# Substitutions in a nanobody against an anti-anti-sigma factor

The target is an anti-anti-sigma factor from Actinophytocola, or possibly one domain of it. The binder is a 124-residue nanobody.

Target sequence: MSRNTRRAVVRRESAHQHFSVLQIHERDDLEKIHPIGEIDLYTAPMLRDAIADTERRQVPNVLVDMSEVPFLALVGVQVLREANERSTDEHRRLALVAPTHPVRRVLTLTEVTDELEIYVTLPNAMSALTRV

Starting nanobody: QVQLQESGGGLVQAGGSLRLSCTVSGRIFRNGFLGWFRQAAGKGREFVAAMRWSNGSTYHTDSVKGRFTISKDSAKNTMYLQMNSLKPEDTAVYYCAHGKNWYSIRNPGGPDNWGQGTQVTVSS

Structure prediction before any mutation:
């Protein structure tokens, strides 16, 4: 049950590489997923699990904030690609904030920029997600 | 980068039919959304119909549902708009557009690429 009356933070943690994923209720219809640390084979399942949780709750708008991700492996790109496909199938909206050049380069090289809504800044992403 | 070119517009009498084409160039188009918008004189662009390229799922605005059919020919990298039972109020410049999701393709400010437009004129 997501409510707009308070910002809730759910933390998922791993001892491996000091990796965590925060889930923040920004609005009744918007949740931000904020991974912190490197996304690789060992940590990508935590991102997948956070996204899956928003899908079970049918959150209409999900924003993945990559601002504190210094490295994104191909397995992490696949997590995002698959999540985008599921969201599209269910008429939910998934978007990404990717302010760092290394992450944007990987997303460009793997061609997910043709399919996934990607913003450089959090304010621009938040502004876009207020539209119907 | 997706480049779009419309064709098939023209003059037709009320009750008639036209088929518009939108050819995607620059690369083989495999994913994403293509849509049709129209702009009557003195009006803003309004959504008409769209499709998800990968699986052919479609959506039409209520005013054209049942009269217009959107389809594709993947081999020719082309989307079509079959317009039947045309009315004078369907007169507009029709634009092909590209978007990344259902939200961006349905709103005039959402598409990231547009064609040049093709005029459809329906006389009474």
């Amino acid at each position: 049950m997501s409510r707009n009356t308070r910002r809730a933070v759910v933390r998922r943690e791993s001892a491996h590489q000091h990796f965590s994923v925060l889930q923040i209720h920004e609005r009744d219809d918007l949740e931000k997923i904020h991974p912190i640390g490197e996304i690789d084979l060992y940590t990508a399942p935590m991102l997948r699990d956070a996204i899956a949780d928003t899908e079970r709750r049918q959150v209409p708008n999900v924003l993945v904030d990559m601002s504190e991700v210094p490295f994104l492996a191909l397995v992490g790109v696949q997590v995002l690609r698959e999540a985008n496909e599921r969201s599209t199938d269910e008429h939910r909206r998934l978007a990404l904030v990717a302010p760092t050049h290394p992450v944007r380069r990987v997303l460009t090289l793997t061609e997910v920029t043709d399919e996934l809504e990607i913003y450089v800044t959090l304010p621009n992403a938040m502004s876009a997600l207020t539209r119907v | 980068q997706v480049q779009l070119q419309e064709s098939g517009g023209g003059l037709v009498q009320a009750g008639g039919s036209l088929r518009l084409s939108c050819t995607v160039s620059g690369r083989i188009f495999r994913n994403g959304f293509l849509g049709w918008f129209r702009q009557a004189a003195g009006k803003g662009r309004e959504f008409v119909a769209a499709m998800r390229w990968s699986n052919g799922s479609t959506y039409h605005t209520d005013s054209v549902k049942g009269r217009f059919t959107i389809s594709k020919d993947s081999a020719k990298n082309t989307m079509y708009l079959q317009m039947n039972s045309l009315k004078p109020e369907d007169t507009a410049v029709y634009y092909c557009a590209h978007g990344k999701n259902w939200y961006s393709i349905r709103n005039p400010g959402g598409p990231d690429n547009w064609g040049q437009g093709t005029q459809v004129t329906v006389s009474s």

Residues are numbered sequentially along each chain, not by an antibody scheme. The target site comprises helix residues Glu85, Thr88, Asp89, Thr113, Asp114 and Glu115, strand residue Arg93, and loop residues His91, Arg92, Glu111, Leu116 and Glu117.

None of these binders has been made or tested, so all structures and outcomes are predictions. Each variant is built from and compared with the incumbent, the best design so far.

## Arg27 to Tyr, Asn101 to Lys and Tyr103 to Asp

The starting nanobody has no reliable placement on the target, so the contacts of its Arg27 in CDR1 and Asn101 and Tyr103 in CDR3 are unknown. What effect do these substitutions have?

An unfavourable one: predicted binding suffers. The variant cannot be placed reliably either, leaving the decline unexplained.

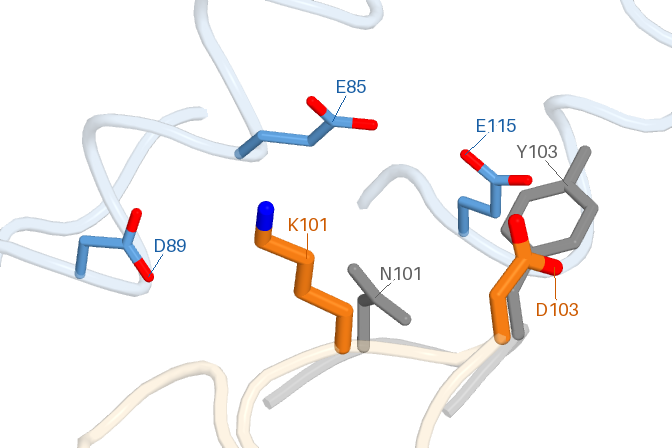
Tyr103 to Asp and Asn101 to Lys, with the old binder laid onto the new pose, old side chains gray, new ones orange and target Glu85, Asp89 and Glu115 blue. Here and below, any dashes link polar atoms that lie close in one sampled model; the text follows the consensus of the predictions, so the two can differ.

## Asn31 to Tyr

Binder Asn31, in CDR1, has no known partner. Does a larger, aromatic side chain improve or worsen binding?

Neither; the prediction looks neutral. The binding mode stays uncertain, and the start remains the incumbent.

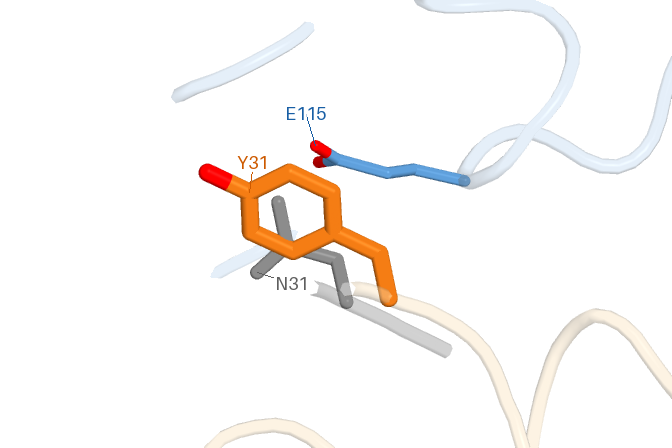
Asn31 to Tyr, with target Glu115.

## His98 to Lys and Tyr103 to His

Both binder residues lie in CDR3, with no assignable contacts. Does binding rise with an added positive charge and a smaller ring?

No, it is predicted to stay about flat. No dependable pose emerges, and neither substitution is kept.

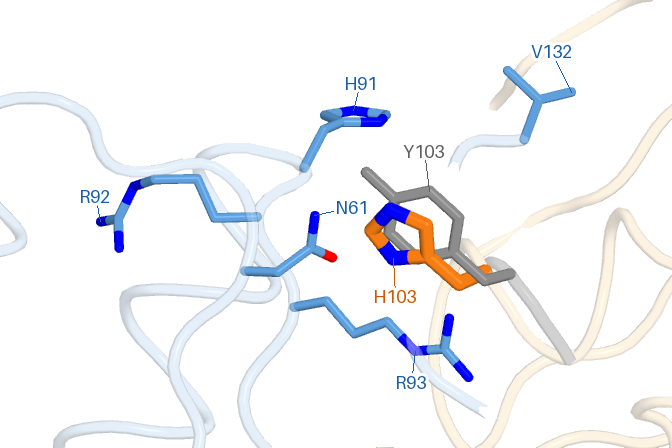
Tyr103 to His, with target Asn61, His91, Arg92, Arg93 and Val132.

## Asn101 to Asp and Tyr103 to Gly

This pair adds a negative charge to CDR3 and removes a ring, again where contacts are unknown. Is the binder likely to be stickier?

No, it is expected to be less sticky, and the pair is dropped. Glycine may make the loop floppier, but there is no trustworthy interface to check that against.

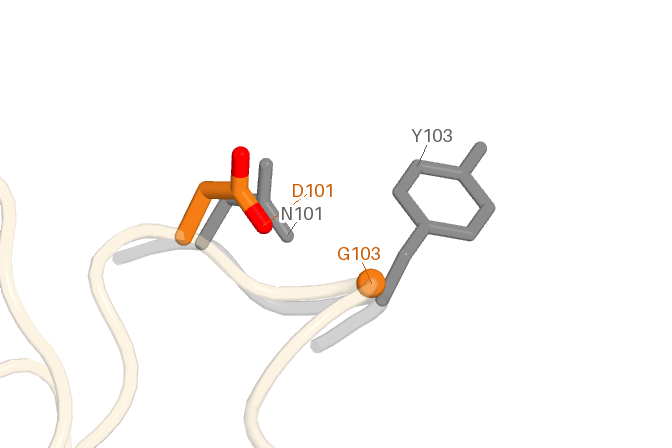
Tyr103 to Gly and Asn101 to Asp, with the old binder laid onto the new pose and no target residue near enough to draw.

## Gly110 to Leu

Binder Gly110 sits late in CDR3, its relation to the target unresolved. Is leucine expected to enhance or reduce affinity?

It is expected to reduce it, so glycine stays. The pose remains uncertain; perhaps the loop needs glycine's flexibility or small size.

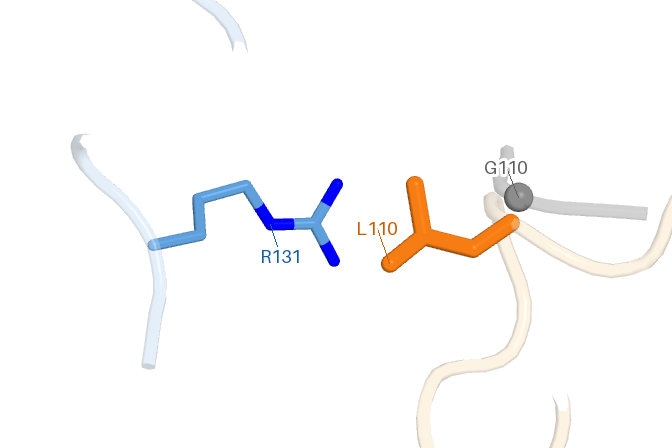
Gly110 to Leu, with target Arg131.

## Tyr103 to Trp and Ser104 to Thr

These CDR3 neighbours, with no established contacts, both become larger. Is this variant going to bind worse?

No, it is predicted to bind better and becomes the incumbent. The nanobody now has a credible pose, with Trp103 lying against target His91, Arg92 and Arg93, and Thr104 against target Glu117. Tryptophan's broad ring suits the flat faces of histidine and arginine and may anchor the loop, though this comparison cannot separate the two substitutions.

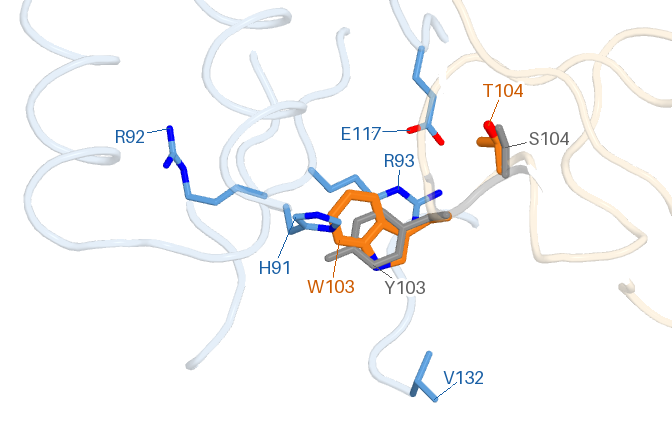
Tyr103 to Trp and Ser104 to Thr, with target His91, Arg92, Arg93, Glu117 and Val132.

## Ser54 to Lys, Trp102 to Tyr and Gly109 to Asp

In CDR3, Trp102 rests on target His91, while Gly109 has no lasting target contact. Nor does Ser54 in CDR2. What is the effect of changing all three?

Favourable: modelled binding improves, and all three carry forward. Lys54 lies against target Glu85 and forms a salt bridge with it, while Tyr102 and Asp109 have no consistent partners. Binder His98 also now touches target Asp114 and hydrogen-bonds to its backbone. The new charge pair is a plausible contributor, but it is not tested alone.

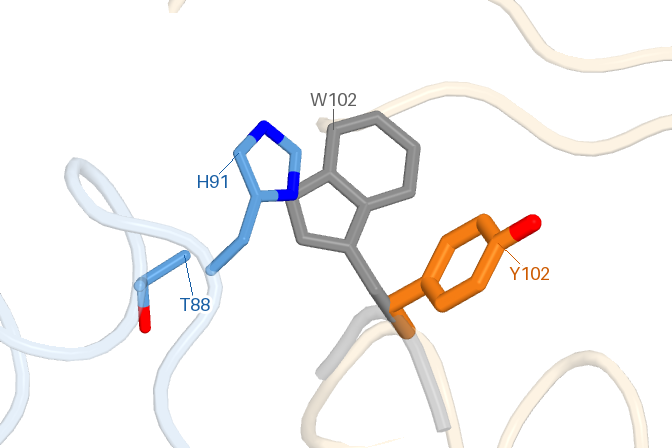
Trp102 to Tyr, with target Thr88 and His91.

## Arg52 to Tyr, Lys100 to Arg and Asn101 to Ala

Arg52 in CDR2 touches target Thr88 and forms a salt bridge with Asp89. In CDR3, Lys100 lies along target Glu115 and Leu116, and Asn101 hydrogen-bonds to target Glu117. Do these substitutions improve or worsen binding?

They worsen predicted binding greatly and are discarded. The variant has no reliable pose. Alanine cannot make asparagine's side-chain hydrogen bond, but any of the changes could be responsible.

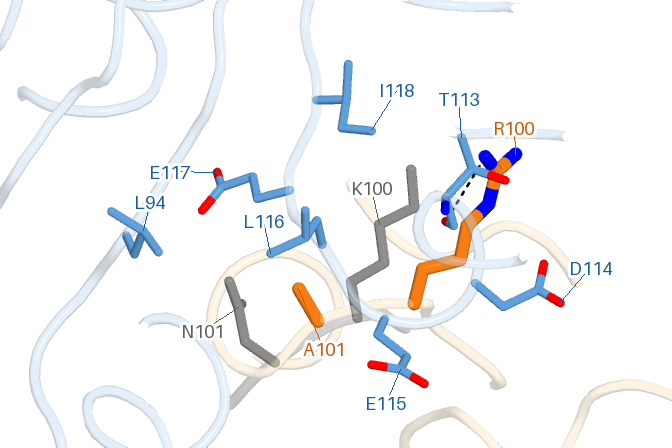
Lys100 to Arg and Asn101 to Ala, with target Leu94 and Thr113 through Ile118.

## Lys100 to Met

Binder Lys100, against target Glu115 and Leu116, now changes alone. Does binding rise with methionine?

No, it falls steeply in the prediction, and the pose becomes uncertain. Methionine is similar in size but uncharged, suggesting that lysine's positive tip matters beside this acidic stretch. Lysine stays.

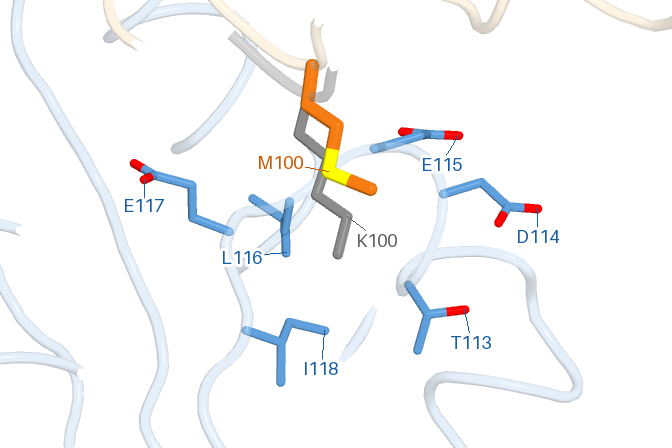
Lys100 to Met, with target Thr113 through Ile118.

## Arg52 to Ser, Tyr59 to Asn and Thr104 to His

Binder Arg52 engages target Thr88 and Asp89, and binder Thr104 meets target Glu117. Tyr59 in CDR2 makes no persistent contact. Is this combination likely to be stickier?

No, it is predicted to be far less sticky and is set aside. No convincing placement survives. Serine may be too short to reach arginine's partners, or histidine may fit poorly in threonine's place.

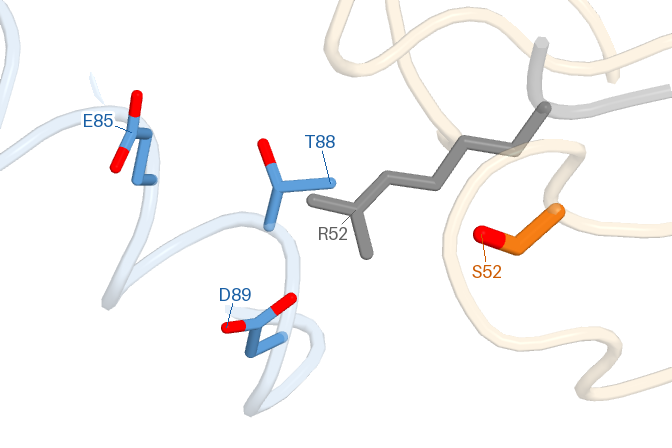
Arg52 to Ser, with target Glu85, Thr88 and Asp89.

## Asn31 to Glu

In the incumbent, Asn31 sits against target Glu115. Should we expect glutamate to enhance or reduce affinity?

The computed effect is a large reduction, with no dependable pose, so asparagine remains. Repulsion from Glu115 is the likely cause. Tyrosine is roughly neutral here in the starting design, but that design has no defined interface to disturb.

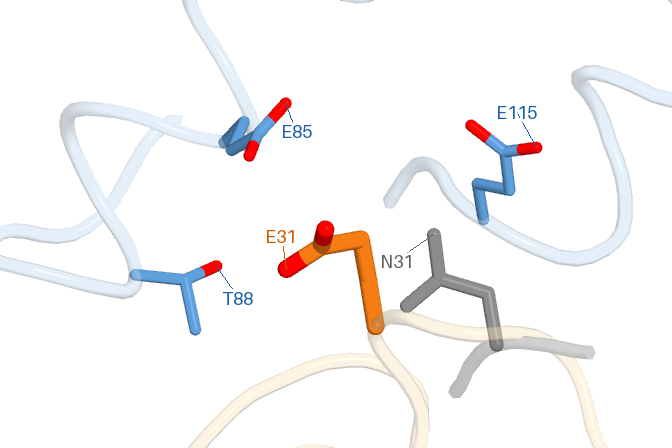
Asn31 to Glu, with target Glu85, Thr88 and Glu115.

## Lys54 to Thr, Asn101 to Glu and Asp112 to Asn

Binder Lys54 pairs with target Glu85, Asn101 hydrogen-bonds to target Glu117, and Asp112 in CDR3 only grazes target Thr113. Is this variant going to bind worse?

Yes, far worse by prediction, and the incumbent stands. The new contacts cannot be assigned. Threonine cannot form the salt bridge, and Glu101 would bring like charges together, so either or both may contribute.

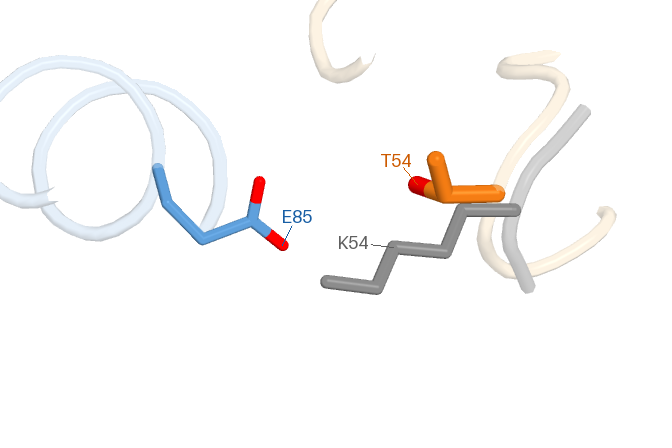
Lys54 to Thr, with the variant laid onto the earlier design's pose and target Glu85 drawn.

## Arg52 to Tyr

Binder Arg52, which touches target Thr88 and pairs with Asp89, is the only residue changed. How does tyrosine affect binding?

Favourably: predicted binding improves, making this the incumbent. Tyr52 still meets Thr88 and now hydrogen-bonds to Asp89. The pose shifts, so that binder Lys54 gains packing and a salt bridge with Asp89, and Tyr102 reaches target His91. Binder His98 loses its contacts with target Asp114, and Lys100 leaves target Leu116.

Tyrosine seems to supply packing and a polar tip while Lys54 takes over the charge pairing. The earlier setback involving Tyr52 therefore probably comes from Arg100, Ala101 or the combination.

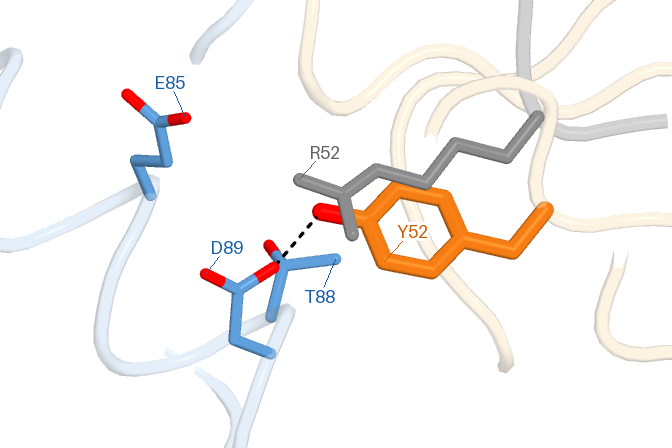
Arg52 to Tyr, with target Glu85, Thr88 and Asp89.

## Ile105 to Val

Ile105 in CDR3 has no regular partner on the target. Does shortening it improve or worsen binding?

Neither; modelled binding is about the same, and isoleucine is retained. Val105 also lacks a steady partner, which may explain the indifference. Binder Trp103 picks up contact with target Val132, without evident benefit.

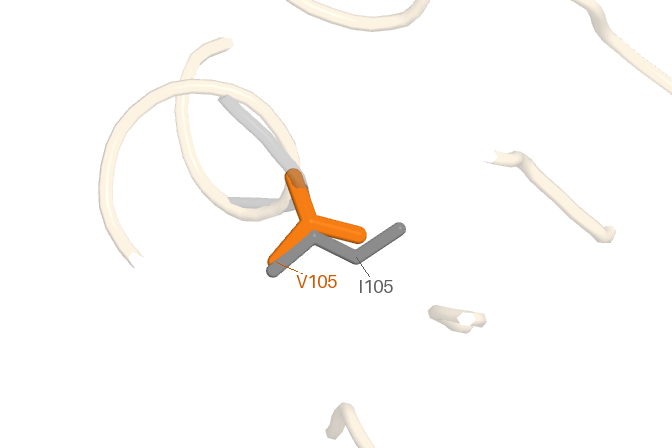
Ile105 to Val, with no target residue close enough to draw.

## Trp103 to Tyr

Binder Trp103 spans target His91, Arg92 and Arg93. Does binding rise when the original tyrosine returns?

No, predicted binding falls, so tryptophan stays. Tyr103 hydrogen-bonds to the His91 backbone and still touches Arg93, but loses the packing against His91 and Arg92. With this position isolated, broad coverage appears to be worth more than the added hydrogen bond.

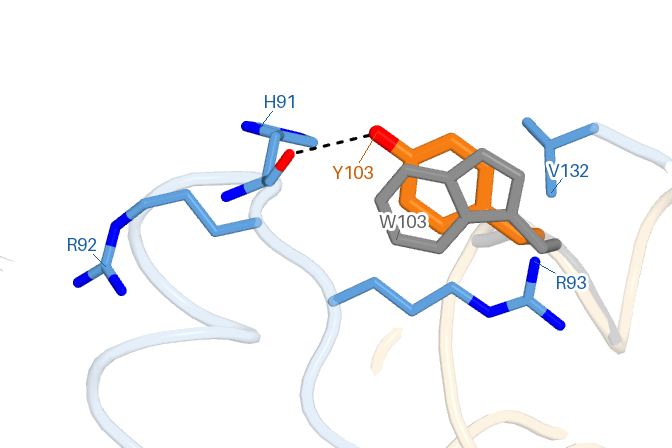
Trp103 to Tyr, with target His91, Arg92, Arg93 and Val132.

## What this target wants from a binder

The best design carries Arg52 to Tyr, Ser54 to Lys, Trp102 to Tyr, Tyr103 to Trp and Ser104 to Thr. It is predicted to bind far better than the start, with moderate confidence in its interface.

Final nanobody: QVQLQESGGGLVQAGGSLRLSCTVSGRIFRNGFLGWFRQAAGKGREFVAAMYWKNGSTYHTDSVKGRFTISKDSAKNTMYLQMNSLKPEDTAVYYCAHGKNYWTIRNPDGPDNWGQGTQVTVSS

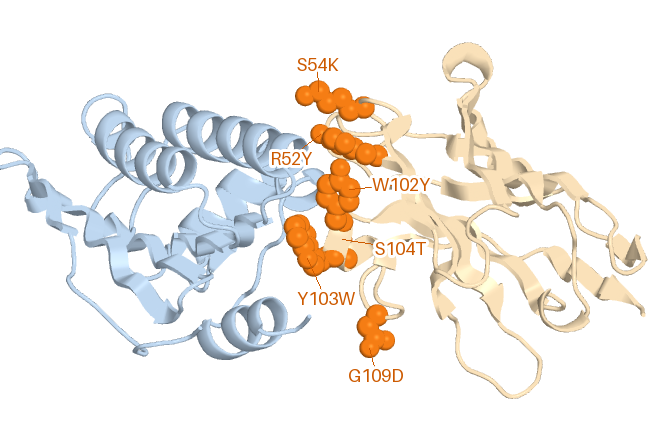
The whole final complex, with the target pale blue, the binder pale orange and side chains that differ from the start as orange spheres.

The predictions favour aromatic packing combined with positive charge facing the target's acids. Single substitutions give the firmest evidence. They support tryptophan at binder position 103, across target His91 through Arg93, and tyrosine at 52, against target Thr88 and Asp89. They also support lysine at 100, which in the final model hydrogen-bonds to the backbone of target Thr113 and lies against Asp114 and Glu115.

Binder Lys54, bridging target Glu85 and Asp89, and Asn101, hydrogen-bonding to target Glu117, also look worth keeping, although they are only ever changed in groups. The same caveat applies to Tyr102 against target His91. CDR1 repeats the theme, with no variant isolating these contacts: Arg27 and Arg30 pair with target Glu111 and Glu85 respectively, Phe29 covers target Asp114 and Glu115, and Phe33 meets target Thr88.

The predictions argue against an acidic side chain at binder position 31, and less certainly at 101. They also disfavour removing the charge at 100 or shrinking the ring at 103.